Mutating a nanobody against the Era-type G domain of Chromobacterium violaceum GTPase Era

Target sequence: HCGFVAIVGRPNVGKSTLMNHLIGQKISITSKKSQTTRHRVTGIHTEDAAQFVFVDTPGFQTYHKGALNEALNKSVKDSLGSVDCVLFLLEAMRFTAADREVMALLPKKTPVILVVNKLDKAKDKLTLQAFIDEVTAEFEFAGVEVVSAKHGQRLAELLDQVRPHLPE

Starting nanobody (numbered sequentially along the chain, as is the target): EVKLVESGGGLVQPGGSLRLSCAASGFTVSGALMGWYRQTPGKQRDLVADIASPALIDYGDSVKGRFTISRDNTKNTVYLQMNSLKPEDTAVYYCAAQPESDRDRMYWGQGTQVTVSS

In silico complex, binder last:
Amino acid sequence: HCGFVAIVGRPNVGKSTLMNHLIGQKISITSKKSQTTRHRVTGIHTEDAAQFVFVDTPGFQTYHKGALNEALNKSVKDSLGSVDCVLFLLEAMRFTAADREVMALLPKKTPVILVVNKLDKAKDKLTLQAFIDEVTAEFEFAGVEVVSAKHGQRLAELLDQVRPHLPE
Amino acid sequence: EVKLVESGGGLVQPGGSLRLSCAASGFTVSGALMGWYRQTPGKQRDLVADIASPALIDYGDSVKGRFTISRDNTKNTVYLQMNSLKPEDTAVYYCAAQPESDRDRMYWGQGTQVTVSS
Repeated sequence: HCGFVAIVGRPNVGKSTLMNHLIGQKISITSKKSQTTRHRVTGIHTEDAAQFVFVDTPGFQTYHKGALNEALNKSVKDSLGSVDCVLFLLEAMRFTAADREVMALLPKKTPVILVVNKLDKAKDKLTLQAFIDEVTAEFEFAGVEVVSAKHGQRLAELLDQVRPHLPE
Repeated sequence: EVKLVESGGGLVQPGGSLRLSCAASGFTVSGALMGWYRQTPGKQRDLVADIASPALIDYGDSVKGRFTISRDNTKNTVYLQMNSLKPEDTAVYYCAAQPESDRDRMYWGQGTQVTVSS
């Protein structure tokens, strides 16, 4: 399996921290495959049977300054629709209007996995599950995972959910 | 009325496997924090594993990697697959439930004995 994965979410939700734990190698891409893709590769995670190519989604930061026009909105949606899997990252227990703006750009036909990032260890599971239920009532996700990007927890389980969506 | 019935305990050699089952009635397991605890004489009950959903599972440090908690919502049942069993795993194993409708209470089964010895 080899495929493109985008990580999206509002600013300061933990994307860089998650990415740093997921990639085994901080790489600028020099292969011919990277030269034929329209995506800017930010990292690669390689396993025996799978390669996860994490890509940047240009336009998201410009979009966060207030959706300026339909062309930018369409460009972001098209970019997300062209990867093999999208990881939508949320801070546990914080589902804000900014998060909903990002969610509005998520593709309907590309698998999207909800990734809930725990910033501390104090929340009980029923409270976290109620939060997840609230979010999943607003969008149909292909899967849900709760991780700790700071402590590197449950990242293998997250990759296990992504792997089936990657082409051979 | 909430009821939890454990089964699957027994005597097993070190390195062996057992599968514990907990049949629940009076609530749905998908709407609860379900768990397995174990107790040896003279000690407190220790968490072995609990589950609120496939995304929200925890294991005790001593069983991580060897035990797997799961649930079957159609049978309203929770399982504990116990692999690579050690003499230290010998205990009474209790199914526990914290339903969302009664989040301040922990409900317990009667327990099932697991004995690991040669």

All structures and binding effects here were computed, not measured in a lab.

1. With Ala55Pro/Gln98Arg introduced, predicted affinity fell below that of the starting design, which remained the baseline. In CDR2, Pro55 sat against target Val144 and Glu145 as alanine had. In CDR3, Arg98 traded glutamine's contact with target Leu126 for a salt bridge to Asp124. Neighboring contacts shifted too: binder Ala52 left target Lys125, and binder Leu56 exchanged target Val146 for Ile132. That rearrangement may have outweighed the new charge pair.

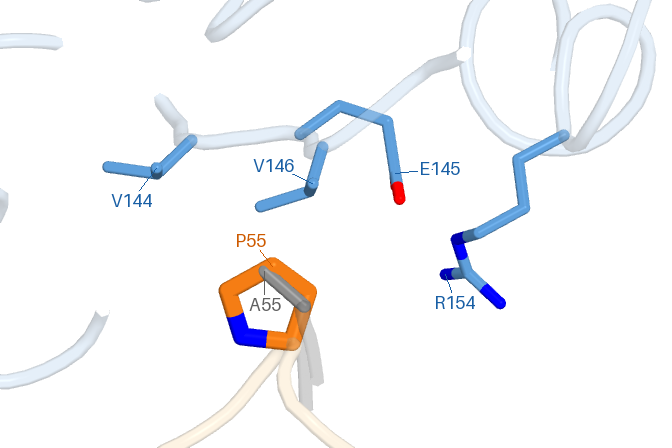
Ala55Pro beside target Val144, Glu145 and Val146, with the old side chain gray, the new one orange and target residues blue. Throughout, dashed lines are the polar contacts of just the one model drawn; the text counts only contacts that most of the models share.

2. The modeled complex suggested that Ala32Ser/Ile57Asp/Glu100Pro left binding about level with the baseline, so it was not kept. Asp57 formed a salt bridge with target Arg154, which isoleucine had only brushed, while positions 32 and 100 contributed little before or after. Binder Ala52 and Asp58 lost packing against target Lys125, and binder Ala55 against Val144, possibly cancelling the gain.

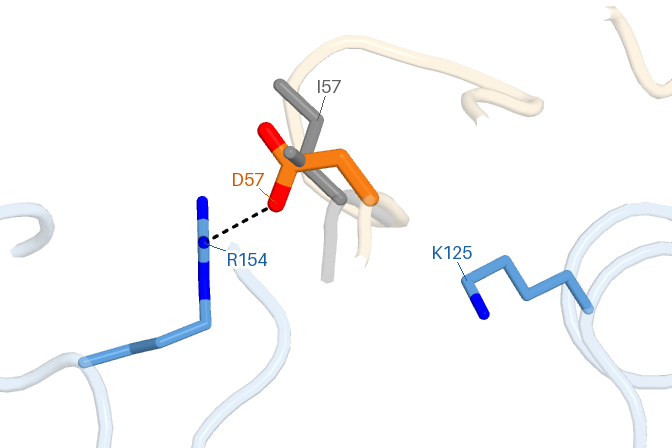
Ile57Asp with target Lys125 and Arg154.

3. Computationally, the binder carrying Ala55Pro/Glu100Pro/Arg103Pro bound far less favorably than the baseline. It could not be placed reliably, so its new contacts are unknown. Arg103 had paired with target Asp124, rested on Leu126 and hydrogen-bonded to Thr127. Removing that side chain while adding rigid prolines to two loops was plausibly too much.

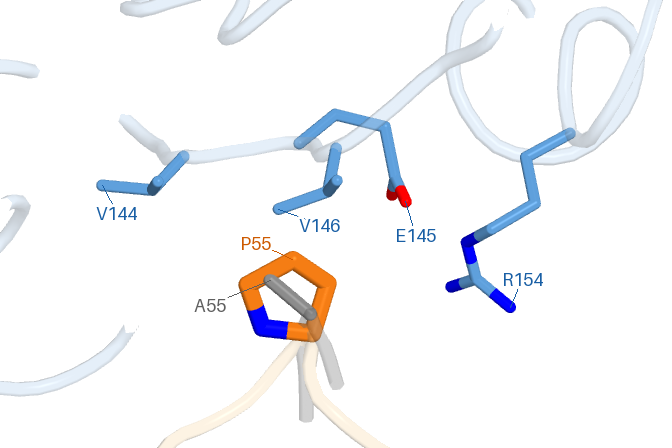
Ala55Pro with target Val144, Glu145, Val146 and Arg154.

4. As a result of Ser53His/Leu56Ile/Arg103Trp, much predicted affinity was lost, and no dependable pose emerged. Ser53 had hydrogen-bonded to target Gln129, and Leu56 had nestled among target Lys125, Leu128, Gln129 and Val146. A ring and a differently branched side chain may have fitted poorly there, and tryptophan could not replace Arg103's charge.

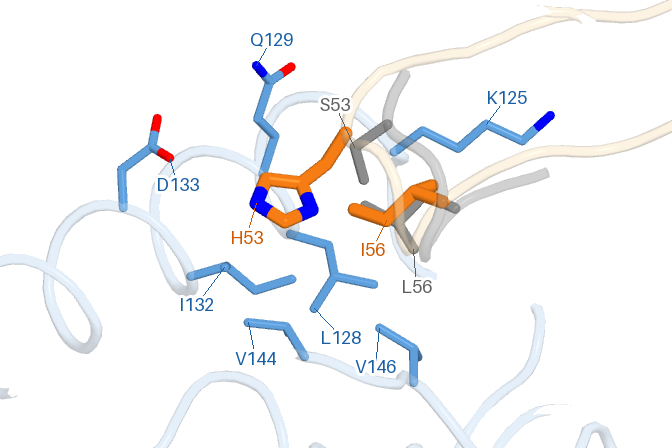
Leu56Ile and Ser53His with target Lys125, Leu128, Gln129 and Val146.

5. With Leu33Tyr/Ser53Thr/Glu100Phe introduced, computed affinity fell sharply and the binder's placement became uncertain. Leu33 in CDR1 had lain against target Lys125 and Leu126, where tyrosine may have been too large. Threonine could also have disturbed the hydrogen bond from position 53 to target Gln129, so the cause was not isolated.

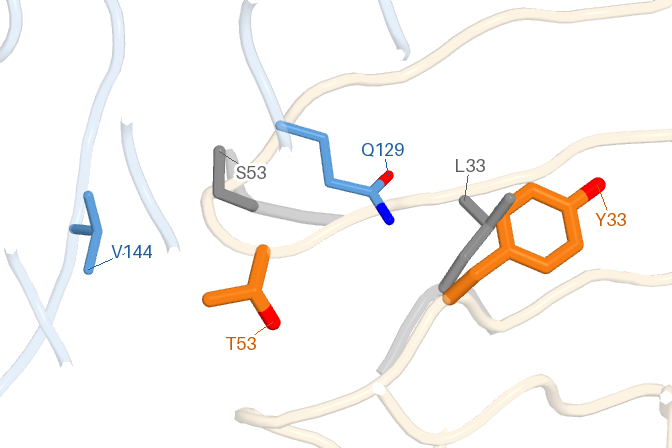
Leu33Tyr and Ser53Thr with target Gln129 and Val144, the old binder superimposed on the new pose.

6. Modeling suggested that Ala52Val/Pro54Arg/Ile57Asp tightened binding, and this variant became the baseline. Ala52 had touched only target Lys125, whereas the larger valine also reached Leu126 and Gln129 on the same helix. Arg54 retained proline's backbone hydrogen bond to target Arg154, and Asp57 added a salt bridge to that residue. Unlike in variant 2, the bridge came without losses elsewhere, which may explain the better result.

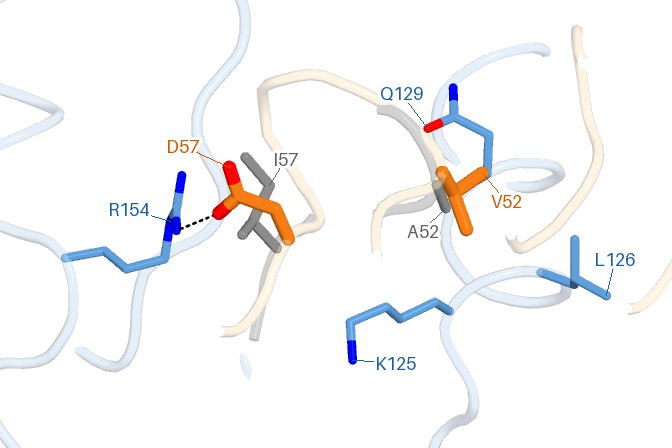
Ala52Val and Ile57Asp with target Lys125, Leu126, Gln129 and Arg154.

7. Computationally, the Val52Glu/Ala55Tyr/Pro99Leu variant bound much more weakly than the baseline, with no trustworthy pose. Glutamate put a charge where valine had packed against the target helix, and tyrosine needed far more room than alanine beside target Val144 and Glu145. Either could have been harmful. Pro99 had made little contact but may have shaped CDR3.

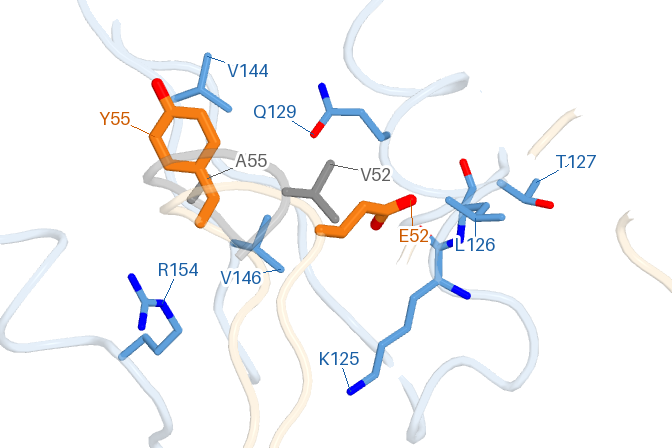
Val52Glu and Ala55Tyr with target Lys125, Leu126, Gln129 and Val144.

8. As a result of Gln98Arg/Arg103Pro, predicted affinity was gained, and both mutations joined the baseline. Arg98 formed a salt bridge with target Asp124 while keeping contact with Leu126, taking over much of Arg103's role. Pro103 only grazed target Leu126, and binder Val52 lost its contact there. Each mutation had appeared without the other in a losing variant (1 and 3). My inference is that Asp124 was best served by a single arginine partner, although those variants also shared Ala55Pro.

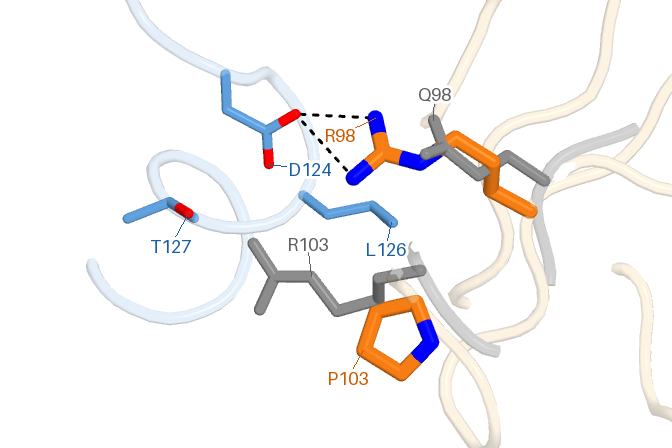
Arg103Pro and Gln98Arg with target Asp124, Leu126 and Thr127.

9. With Gly31Asp/Val52Thr/Asp57Trp introduced, expected affinity dropped steeply and the complex could not be modeled with confidence. Threonine placed a hydroxyl where valine had met target Lys125 and Gln129, and tryptophan removed the charge paired with target Arg154. Replacing Gly31 may also have restricted the CDR1 backbone.

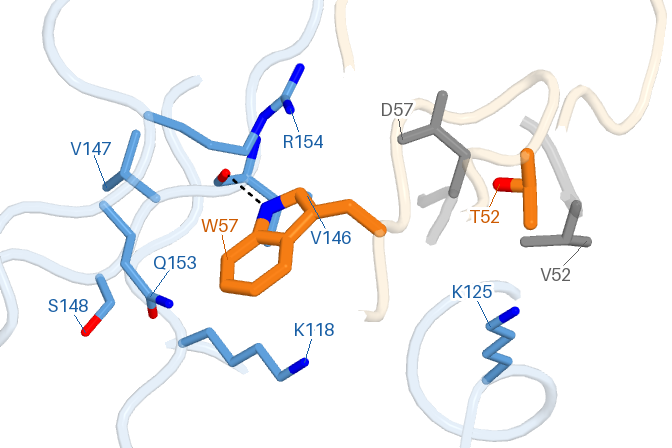
Asp57Trp and Val52Thr with target Lys125, Val146, Gln153 and Arg154.

10. The model suggested that Ala32Ile/Leu33Tyr greatly loosened binding versus the baseline, leaving no reliable pose. Ala32 had hardly met the target, while Leu33 had packed against its Lys125 and Leu126. Together with variant 5, this pointed to tyrosine crowding the helix, though Ile32 could have contributed.

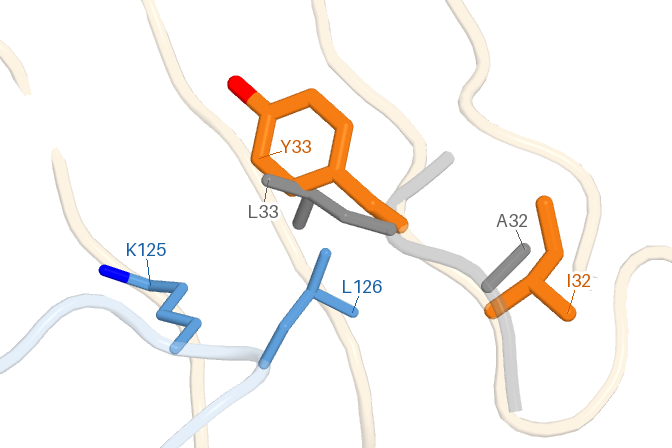
Leu33Tyr and Ala32Ile with target Lys125 and Leu126.

11. Computationally, the binder carrying Ala32Tyr/Asp57Trp/Pro103Lys bound comparably to the baseline and was not adopted. Trp57 replaced the salt bridge with packing against target Arg154 and Glu157 and a backbone hydrogen bond to Arg154, while binder Asp58 picked up the charge pairing. Binder Leu33, Arg54 and Ala55 gave up some contact, and Tyr32 and Lys103 stayed peripheral. Tryptophan could evidently fit at 57, so it probably did not sink variant 9 alone.

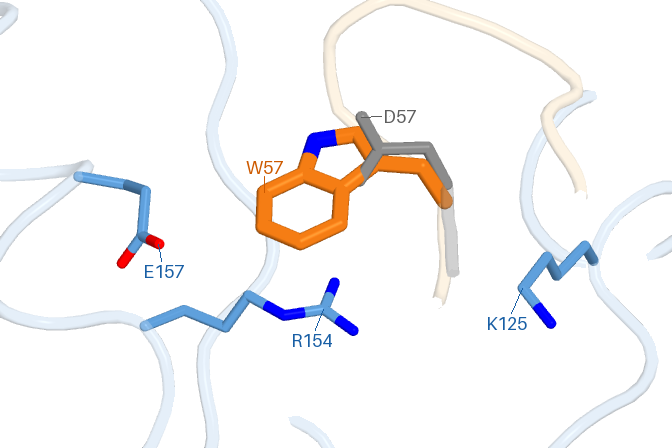
Asp57Trp with target Lys125, Arg154 and Glu157.

12. Asp50Trp/Asp58Tyr/Arg98Val resulted in a large loss of predicted affinity and an unreliable placement. Asp50 and Asp58 had both formed salt bridges with target Lys125, and Arg98 with target Asp124. Uncharged replacements could supply none of these, and the aromatic rings may also have left the lysine too little room.

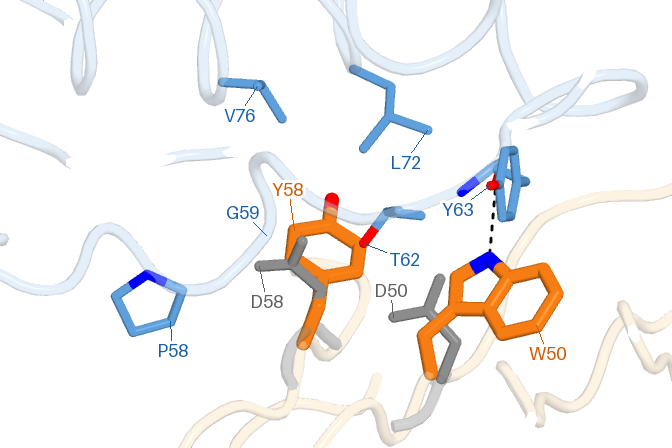
Asp58Tyr and Asp50Trp with target Thr62, Tyr63 and Leu72, the old binder superimposed on the new pose.

13. With Ala32Ser/Glu100Pro introduced, computed affinity held steady, and the baseline was unchanged. Serine, like alanine, merely brushed target Leu126. Glu100 had been close to the like-charged target Asp133, and proline made no lasting contact, but removing that possible repulsion brought no clear benefit.

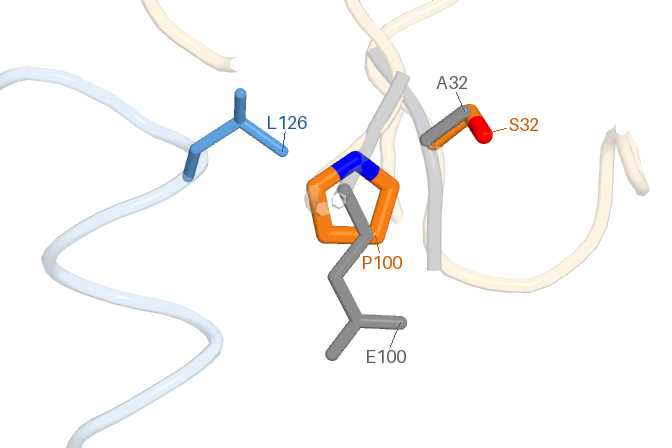
Ala32Ser and Glu100Pro with target Leu126.

14. The modeled complex suggested that Ser30Glu/Glu100Pro/Met106Lys tightened binding slightly, making this the new baseline. None of the new side chains touched the target consistently, so contacts did not explain the gain. Pro100 again removed the acid near target Asp133, but that had not been enough in variant 13.

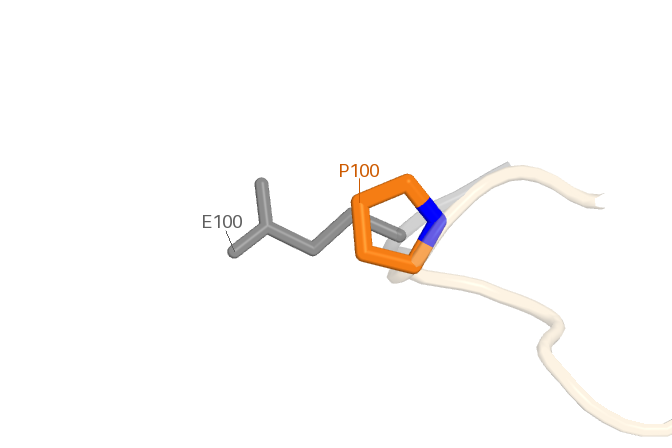
Glu100Pro, with no target residue near enough to be drawn.

15. Computationally, the binder carrying Arg54Asn/Arg98Lys bound less favorably than the baseline. By now Arg54 had a salt bridge with target Glu145, a hydrogen bond to the Val144 backbone and packing against Gln161. The shorter asparagine kept only the backbone hydrogen bond to target Arg154. Lys98, though still positive, lost the bridge to target Asp124 and most contact with Leu126. Arginine's reach and broad guanidinium group may have mattered at either site or both.

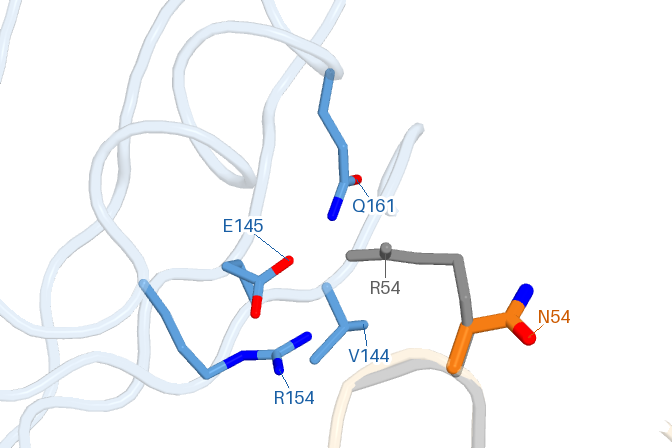
Arg54Asn with target Val144, Glu145, Arg154 and Gln161.

16. As a result of Arg54Gln/Ala55Ile/Leu56Val, predicted affinity was lost. Gln54 held none of arginine's contacts. Ile55 reached target Ile132 but left Glu145, and the shorter Val56 touched target Lys125 and Leu128 while losing Gln129 and Val146. The new packing apparently did not repay these losses.

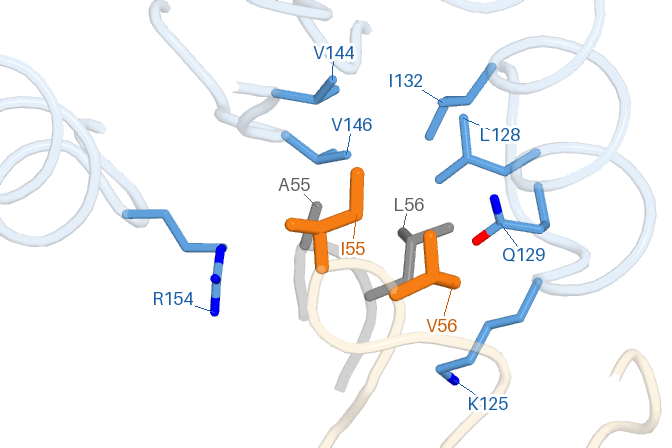
Leu56Val and Ala55Ile with target Leu128, Gln129, Ile132, Val144 and Val146.

17. With Leu33Tyr/Asp50Gln/Pro103Phe introduced, modeled affinity fell far below the baseline, and the pose was doubtful. Glutamine removed one of the charges holding target Lys125, and phenylalanine added bulk where proline had scarcely touched target Leu126. Tyr33 again accompanied a large drop, though always alongside other mutations.

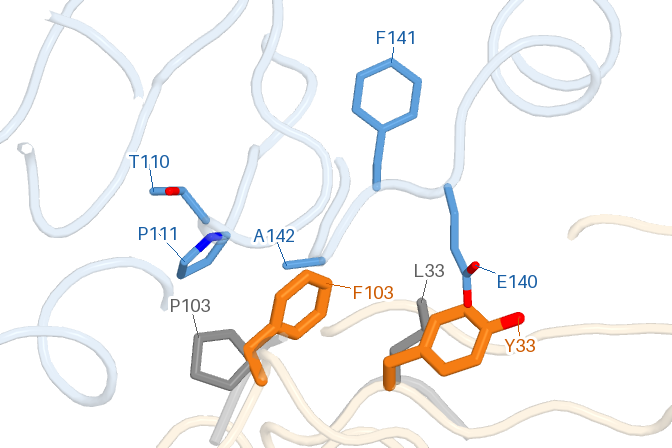
Pro103Phe and Leu33Tyr with target Pro111, Glu140 and Phe141, the old binder superimposed on the new pose.

18. Modeling suggested that Arg54Gln/Ala55Met/Asp58Trp loosened binding greatly versus the baseline. Met55 packed against target Val144 and Val146, but Gln54 lost arginine's network and Trp58 only skimmed target Lys125, with no salt bridge. Binder Asp57 also lost its bridge to target Arg154, and binder Leu33 and Arg98 came off target Leu126, suggesting a disturbance across the whole interface.

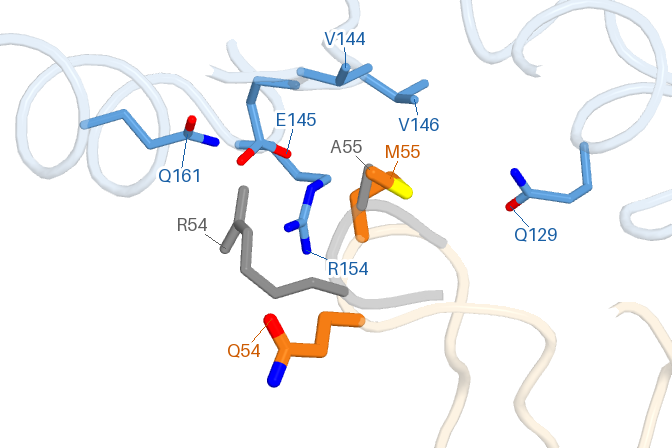
Ala55Met and Arg54Gln with target Val144, Glu145, Val146 and Arg154.

19. Computationally, the binder carrying Arg54Lys/Ala55Pro/Asp57Ile bound comparably to the baseline and was not kept. Lys54 and Ile57 made only glancing contacts, giving up the salt bridges to target Glu145 and Arg154, while Pro55 extended alanine's packing to target Val146. The contacts did not fully explain the tie, but it suggested that neither bridge was indispensable.

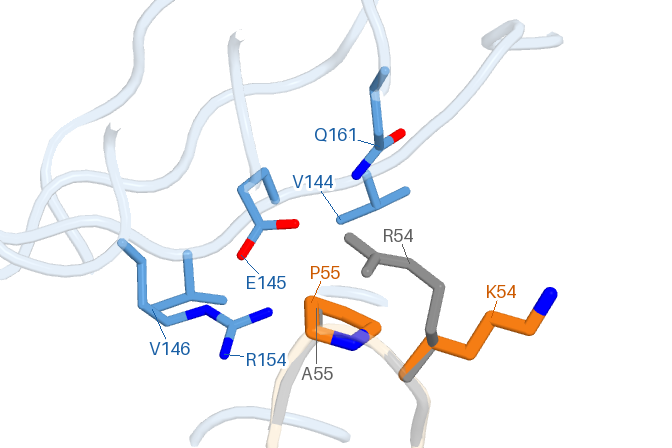
Ala55Pro and Arg54Lys with target Val144, Glu145, Val146 and Arg154.

The best design was variant 14, carrying Ser30Glu/Ala52Val/Pro54Arg/Ile57Asp/Gln98Arg/Glu100Pro/Arg103Pro/Met106Lys. It was predicted to bind far better than the start, with moderate confidence in its interface.

Final sequence: EVKLVESGGGLVQPGGSLRLSCAASGFTVEGALMGWYRQTPGKQRDLVADIVSRALDDYGDSVKGRFTISRDNTKNTVYLQMNSLKPEDTAVYYCAARPPSDPDRKYWGQGTQVTVSS

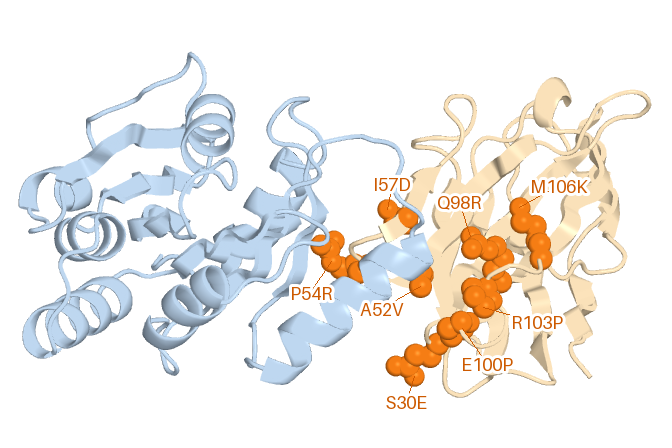
The final complex, with the target pale blue, the binder pale orange and side chains that differ from the start as orange spheres.

The predictions favored a binder that surrounded target Lys125, with acids at 50 and 58 for its charge and the aliphatic Leu33 and Val52 alongside. Binder Ser53 hydrogen-bonded to target Gln129, and binder Leu56 spanned the target's helix and strand. A compact residue at 55 suited target Val144 and Glu145, and arginine at 98, combined with proline at 103, suited target Asp124 and Leu126. Binder Arg54 and Asp57 complemented target Glu145 and Arg154, although both were replaceable in some combinations.

The predictions disfavored tyrosine at 33, polar residues at 52, neutral amides at 54, bulk at 55, replacing Ser53 or Leu56, removing the acids at 50 or 58, and leaving target Asp124 without an arginine. Every variant combined mutations, so these preferences for single positions remain inferences.